Side-chain replacements in a nanobody against a YCII-related protein

The target was a YCII-related domain-containing protein from Rhodobacterales.

Target sequence: MIEKSIEIYYDVSTILHAPGGDLLAALEFRNDALEVIDAALEDAGAGEWEGAEIGTDPLTGAPEVNFGFAVDDFDLAEAIVRAAVADTPYVGIREIRRSEQGAPHYA

Starting nanobody (the binder), numbered sequentially along the chain: EVQLVESGGGLVEAGGSLRLSCVASGLTFSLSVMAWFRQVPGQEREFVSHIDISTGKTYYADSVKGRFTISRDNAKNAMYLQMNELKPDDTAVYYCAAVENLYSFSRRSDSGIFWGQGTQVTVSS

Modelled complex:
């Protein structure tokens, strides 16, 4: 069982030029970005999707989305993710967090 | 399966108040956000308010700020929309919505959102 994971975060308000309260647009962005990133990691055999969330940044209160992937190699997975989104609307990743604790898979 | 049931709609004179309720059942997984939308026939659904379940932060459309208040009662698995100073322009069907966290064991093609059936609010002048 892979214990390493990455979590990819976006600030929705900085990606969508609509007001930060547009929940449906954030949901669509989350699902579409997830599909692009998951396909790239799966094609490279570099990660497996664990879950996706929509919520707010606890520090700023701004709407955010995130996705989690189980990975074997942090550097490789991050490079694949950043390359996959580079020429897409999903280029504005705020942060990729690394975890080695085997946190509960979004359940 | 999560089911959302709205209630509390009705006919009210301008300047009046209503309190909408949304009761969730079948909660077997975590929700990210609960929200209210409204729709006038022939128009797209309009965002009204949402509450982030993990942080408790609330958001409101500009047209309702200061008049509407969203809240949740965890003990009753209920969400509320207190609507004060109602205007004829607030007339619409109000929908409760809930956004789920997605997990690897769920179908990715789902939108991740559940909708209630709606409750009519009519504000007479």
């Amino acid at each position: 069982m892979i214990e390493k994971s990455i979590e990819i975060y976006y600030d929705v308000s900085t990606i969508l030029h609509a007001p930060g309260g547009d929940l449906l647009a954030a949901l669509e962005f989350r699902n579409d970005a997830l599909e692009v990133i998951d396909a790239a990691l799966e094609d490279a055999g570099a990660g497996e999707w664990e879950g996706a969330e929509i919520g707010t940044d606890p520090l700023t209160g701004a709407p955010e989305v995130n996705f989690g992937f189980a990975v074997d190699d942090f550097d490789l997975a991050e490079a694949i993710v950043r390359a996959a989104v580079a020429d897409t609307p999903y280029v504005g990743i705020r942060e990729i967090r690394r975890s080695e604790q085997g946190a509960p898979h979004y359940a | 399966e999560v089911q959302l049931v709205e209630s509390g709609g009705g006919l009210v004179e301008a300047g009046g108040s209503l309190r909408l309720s949304c009761v969730a059942s079948g909660l077997t997984f975590s929700l990210s956000v609960m929200a209210w939308f409204r729709q006038v026939p022939g128009q797209e659904r309009e965002f009204v308010s949402h509450i982030d379940i993990s942080t408790g932060k609330t958001y409101y459309a500009d047209s309702v700020k200061g008049r509407f208040t969203i809240s949740r009662d965890n003990a009753k698995n209920a969400m509320y929309l207190q609507m004060n100073e109602l205007k004829p322009d607030d007339t619409a069907v109000y929908y409760c919505a809930a956004v789920e966290n997605l997990y690897s064991f769920s179908r990715r093609s789902d939108s991740g959102i559940f909708w209630g059936q709606g409750t009519q609010v009519t504000v007479s002048s």

All structures and binding effects described here were predicted by computation, not measured in a laboratory.

Round 1 made the binder replacements S32Y+D52L+E100D+S104I, and the variant was predicted to bind worse than the start. Binder S32 and D52 had hydrogen-bonded to target I54 and T56, while S104 had paired its backbone with target E50. Bulkier, greasier side chains may have disturbed these polar contacts along the target's strand, but the variant could not be placed reliably, and no single replacement could be blamed.

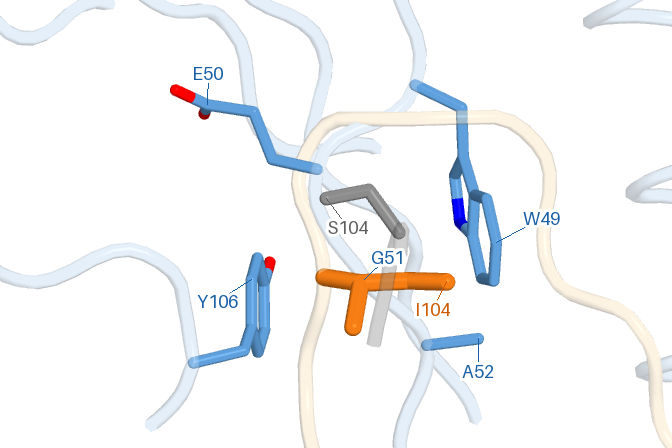
S104I, overlaid on the earlier pose near target W49, E50 and Y106, with the old side chain gray, the new one orange and target residues blue. The close-ups each come from a single predicted structure, whose polar contacts are dashed; only those that persist from model to model count as bonds in the text.

In round 2, Y103R+S106N in CDR3 came out ahead in the prediction. Binder Y103 had rested against target Y106 and A107. Arginine still reached Y106, and added a salt bridge to target E53 and hydrogen bonds to the backbone of target H105 and Y106. Binder position 106 went from grazing target W49 to having no lasting contact. Arginine therefore seemed the likelier contributor, although it was not tested alone. This variant became the working design.

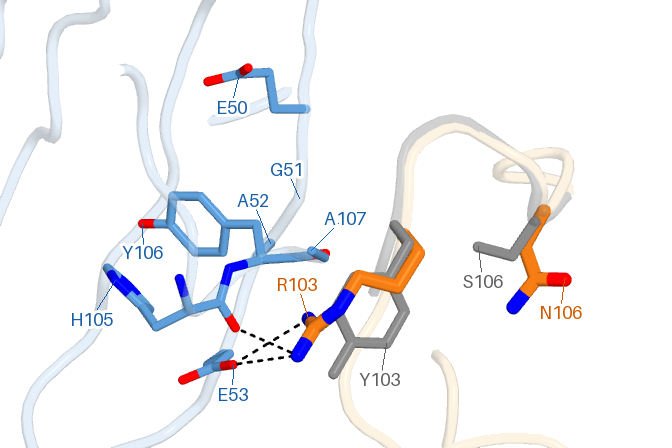
Y103R+S106N, with target E53, H105, Y106 and A107.

Round 3 tried K57T in CDR2, which outperformed the working design in silico and was kept. The lysine had lain against target T56, whereas threonine only brushed that area. Nearby, binder H50 gained a hydrogen bond to the backbone of target G61, and binder D52 and Y59 gained contact with target T56 and G21. The shorter side chain probably let its neighbors settle closer.

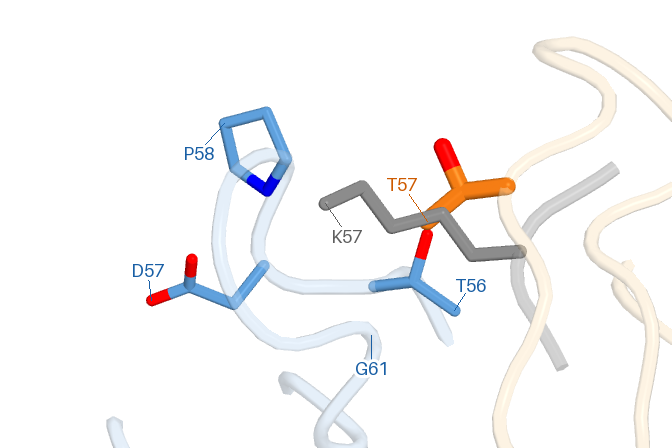
K57T, with target T56, D57, P58 and G61.

R103P+S111G, in round 4, was predicted to bind worse. Proline gave up the arginine's salt bridge and hydrogen bonds and made only faint contact, while binder G111 preserved the backbone hydrogen bond to target R30. The contacts thus pointed toward position 103, though glycine might also have loosened the loop.

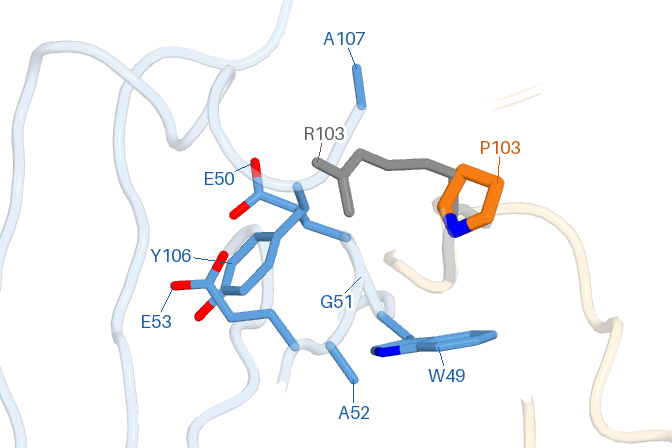
R103P, with target W49, E50, E53 and Y106.

Round 5 introduced R103F alone, and it came out behind in the prediction. Phenylalanine stayed against target Y106 but could neither pair with the charge of target E53 nor donate hydrogen bonds to the target's backbone. In this setting, the ring apparently did not make up for those polar contacts.

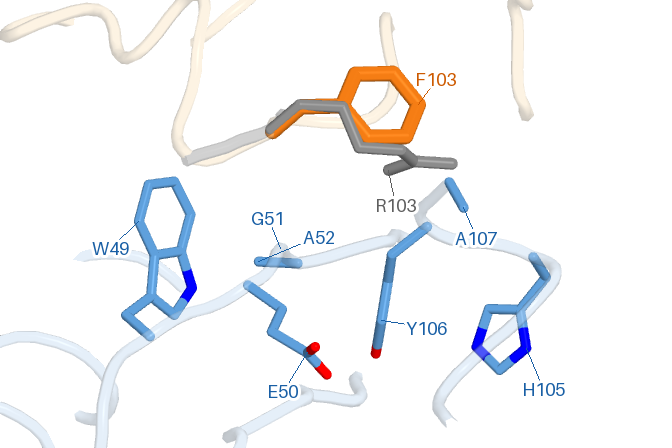
R103F, with target H105, Y106 and A107.

With D52T+T58S+R103F+N106I, round 6 underperformed by a wide margin in silico, and no dependable binding geometry emerged. R103F alone had cost less, so the other replacements presumably added to the damage. Binder T58 and N106 had had little or no contact with the target, leaving D52, with its hydrogen bond to target T56, as the main suspect.

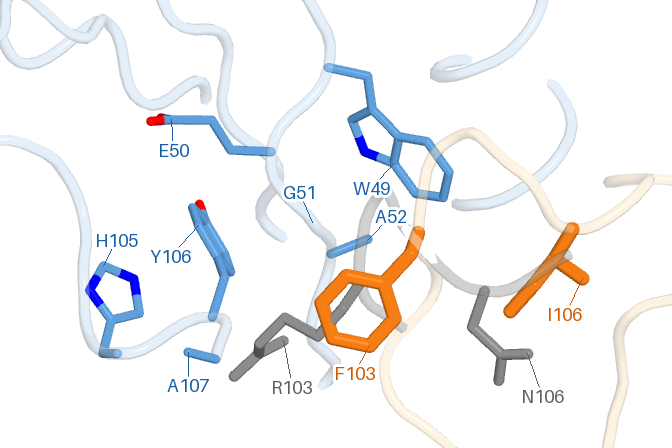
R103F+N106I, with target W49, H105, Y106 and A107.

Round 7 tested A35F in CDR1, and the variant was predicted to bind far worse. The alanine had just reached L23 on a target helix, and with phenylalanine the complex could not be modelled with confidence. A light contact need not mean spare room: the large ring probably crowded either that leucine or the binder's own residues.

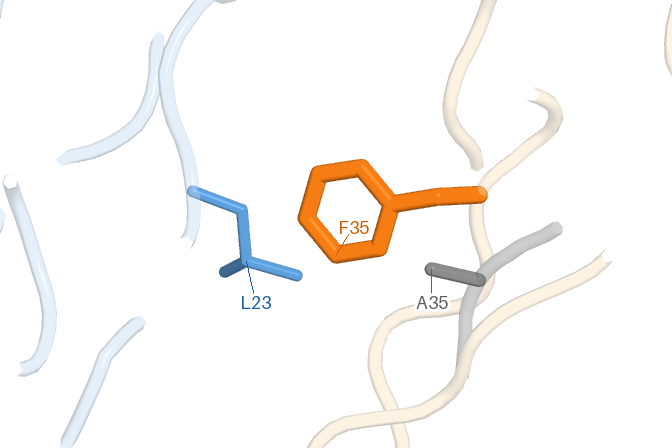
A35F, with target L23.

In round 8, S32G+D52I+T57I+L102R came out far behind in the prediction. Binder L102 had nestled among target R30, W49 and A52, where an arginine would bring a positive charge close to that of R30. The variant also removed the hydrogen-bonding side chains of binder S32 and D52. With no trustworthy model of the complex, these possible causes could not be separated.

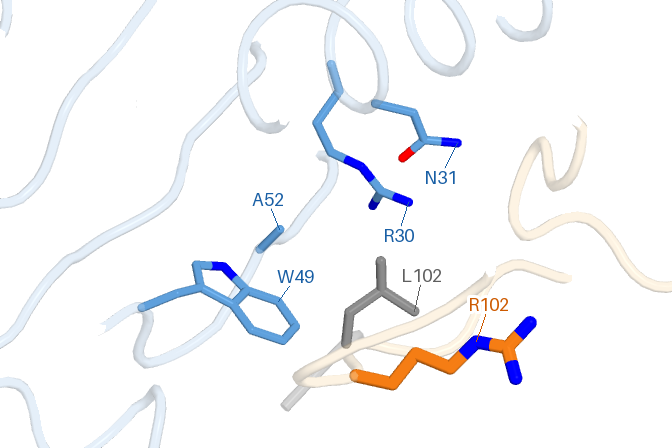
L102R, overlaid on the earlier pose near target R30, N31, W49 and A52.

Round 9 combined D52N+T57R in CDR2 and was predicted to bind much worse, with the binder's placement left uncertain. Asparagine resembles aspartate in size but lacks its charge, and may have been a poorer hydrogen-bond partner for target T56. Arginine restored a long side chain at binder position 57, where shortening had helped. Yet lysine there had allowed a defined complex, so length alone seemed an incomplete explanation.

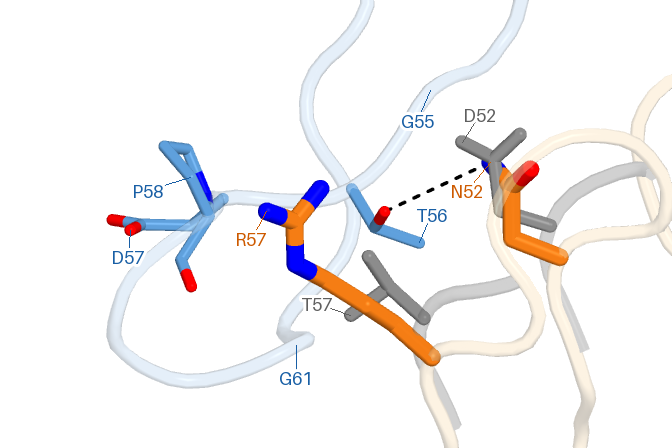
D52N+T57R, with target T56, D57, P58 and G61.

T58K+L102A followed in round 10 and underperformed badly in silico. Binder position 58 stayed in slight contact with target T60 and G61. Binder A102 retained the backbone hydrogen bond to target A52 but lost the leucine's side-chain contacts with target R30, W49 and A52. Binder R103 and S104 also lost their hydrogen bonds to the target's backbone, suggesting that the leucine had anchored this whole stretch of CDR3.

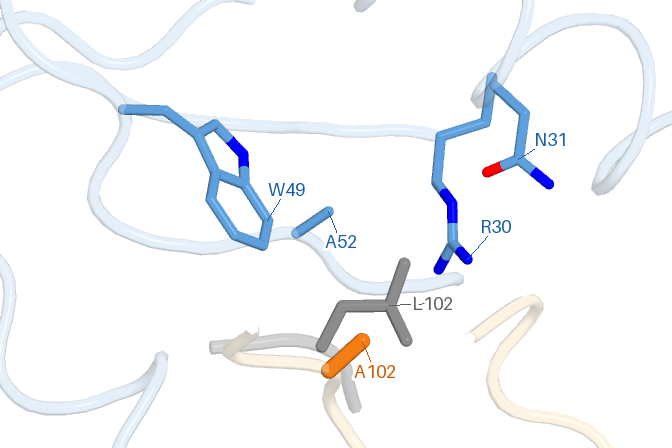
L102A, with target R30, N31, W49 and A52.

Round 11 made S30R in CDR1, and predicted binding was about unchanged. Neither serine nor arginine engaged the target consistently, which probably explained the indifference. Contacts elsewhere were reshuffled, with the backbone hydrogen bond to target R30 passing from binder S111 to E100, for example. The replacement was not kept.

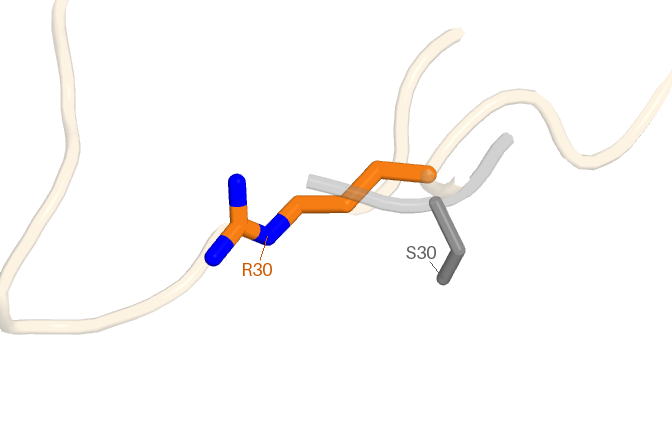
S30R, with no target residue near enough to be drawn.

In round 12, N101L in CDR3 came out far behind in the prediction. The asparagine had sat against target E53, and the leucine variant had no reliable bound arrangement. Although similar in size, leucine cannot hydrogen-bond through its side chain, and was probably ill suited to a place beside a carboxylate and the polar backbone of a strand.

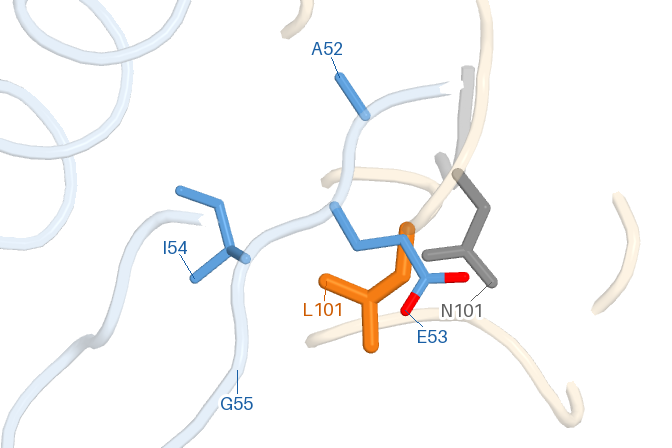
N101L, overlaid on the earlier pose near target A52, E53, I54 and G55.

Round 13 paired L102V+R103T, which was predicted to bind worse. Valine kept the contact with target W49 and the backbone bond to target A52, but its side chain no longer reached target R30 or A52. Threonine lost the arginine's polar contacts, and binder S104 lost its backbone pairing with target E50. New contacts, including a hydrogen bond from binder S30 to target A107, apparently did not compensate for shortening both side chains.

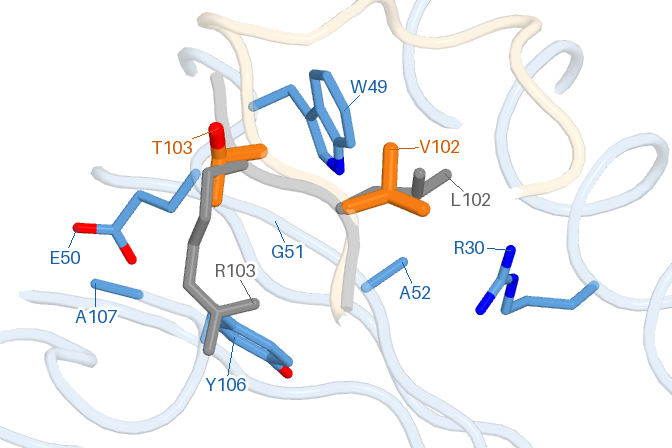
L102V+R103T, with target R30, W49, E50, A52 and Y106.

V33I in CDR1, the replacement of round 14, outperformed the working design in silico. Valine had contacted target L23, while isoleucine also reached target I54, G55 and T56. One extra carbon seemed to fill the space between helix and strand. Binder N101 gained a hydrogen bond to the backbone of target I54, although binder F37 lost contact with target L23. I33 was carried forward.

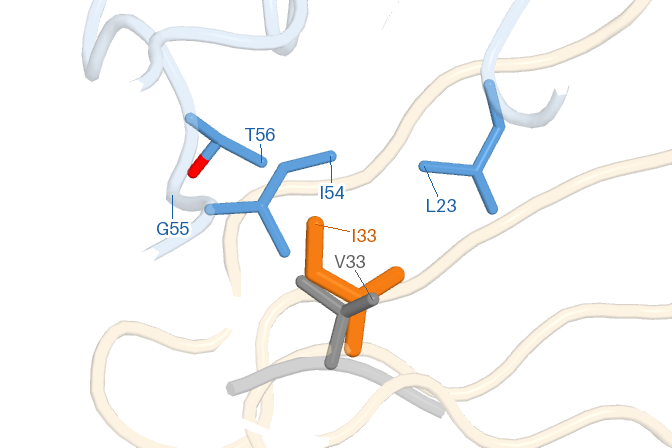
V33I, with target L23, I54, G55 and T56.

Round 15 brought H50E+E100D, and the variant was predicted to bind far worse, with no well-defined complex. Binder H50 had hydrogen-bonded to the backbone of target G61 and leaned on target P63. Glutamate lacks the ring and would add negative charge against an already acidic target. Binder E100 had bonded to target R30 through its backbone, which aspartate could in principle preserve, so H50E was the likelier but unproven cause.

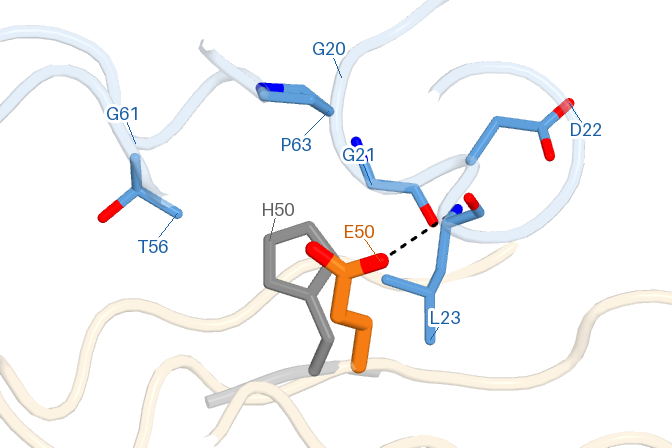
H50E, with target G21, D22, G61 and P63.

In round 16, Y59F+R103F+F105Y+G112S came out ahead in the prediction and became the working design. Binder F59 lost the tyrosine's hydrogen bond to target P19 but remained against target G20, G21 and G61. Binder F103 again kept only the contact with target Y106. Meanwhile, binder Y105 made firmer contact with target A107, and binder S112, where glycine had hardly touched the helix, met target L27 and hydrogen-bonded to N31. Since R103F alone had been unfavorable, the other replacements apparently outweighed or altered its cost, though none could be credited individually.

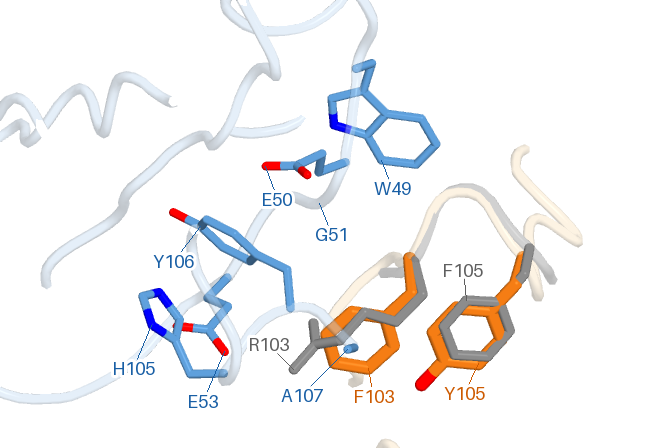
R103F+F105Y, with target E53, H105, Y106 and A107.

Round 17 tested L102F, which underperformed severely in silico. Like leucine, phenylalanine contacted target R30 and W49 and kept the backbone bond to target A52. Only the contact between binder Y105 and target A107 disappeared, which hardly explained so large a drop. The rigid ring may have fitted poorly in a site that suited leucine.

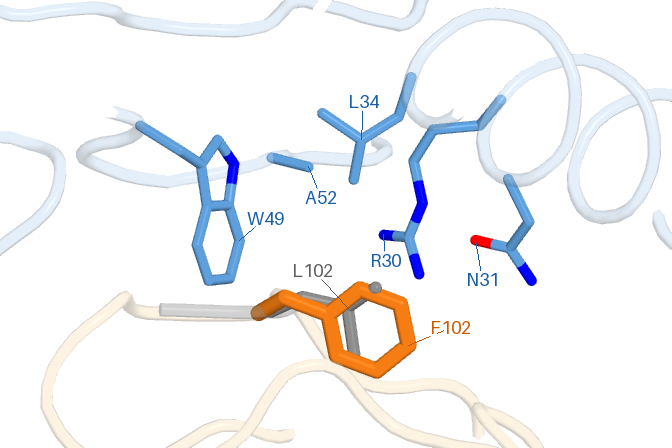
L102F, with target R30, L34, W49 and A52.

Round 18 placed T55D in CDR2, and the variant came out roughly level in the prediction. Threonine had skimmed target T56, and aspartate skimmed T56 and P58. At this edge of the interface the new charge found no partner and seemed to matter little, and it was not adopted.

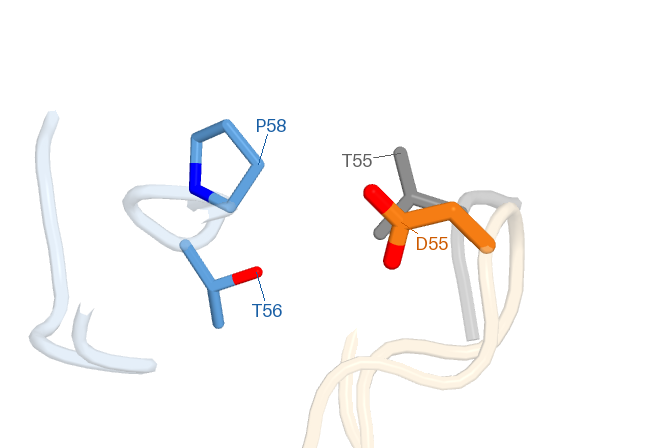
T55D, with target T56 and P58.

The best design was therefore that of round 16, which was predicted to bind far better than the start, with a confidently modelled interface. It carried V33I+K57T+Y59F+Y103F+F105Y+S106N+G112S.

Final nanobody: EVQLVESGGGLVEAGGSLRLSCVASGLTFSLSIMAWFRQVPGQEREFVSHIDISTGTTFYADSVKGRFTISRDNAKNAMYLQMNELKPDDTAVYYCAAVENLFSYNRRSDSSIFWGQGTQVTVSS

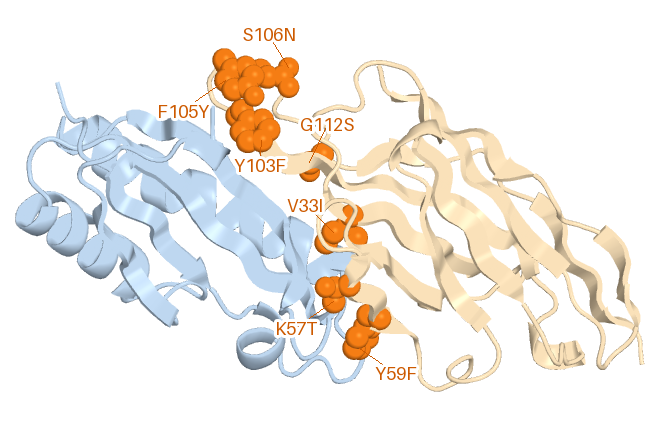
The final complex, with the target pale blue, the binder pale orange and side chains that differ from the start as orange spheres.

Taken together, the predictions favored a CDR3 that paired with the target's strand, binder L102 and S104 bonding backbone to backbone with target A52 and E50. They favored polar asparagine at binder position 101 and leucine at 102, where every smaller, larger or charged alternative belonged to a poorer variant, although only phenylalanine was tested alone. At 103, arginine beside target E53 beat phenylalanine in direct comparison, but the ring was tolerated against target Y106 in the best design, alongside binder F59, Y105 and S112.

Against the target's helical L23, L24 and L27, the models favored a hydrophobic surface of binder I33, F37, V99, I113 and W115, with small alanine left at 35. Around target T56 and G61, they favored short threonine at binder position 57 and retention of the hydrogen-bonding H50 and D52, though those two were only ever changed in combinations. Binder positions 30 and 55 offered no gain with the replacements tried. The clearest things to avoid, by these predictions, were an aromatic ring at binder position 35 or 102 and a hydrophobic leucine at 101.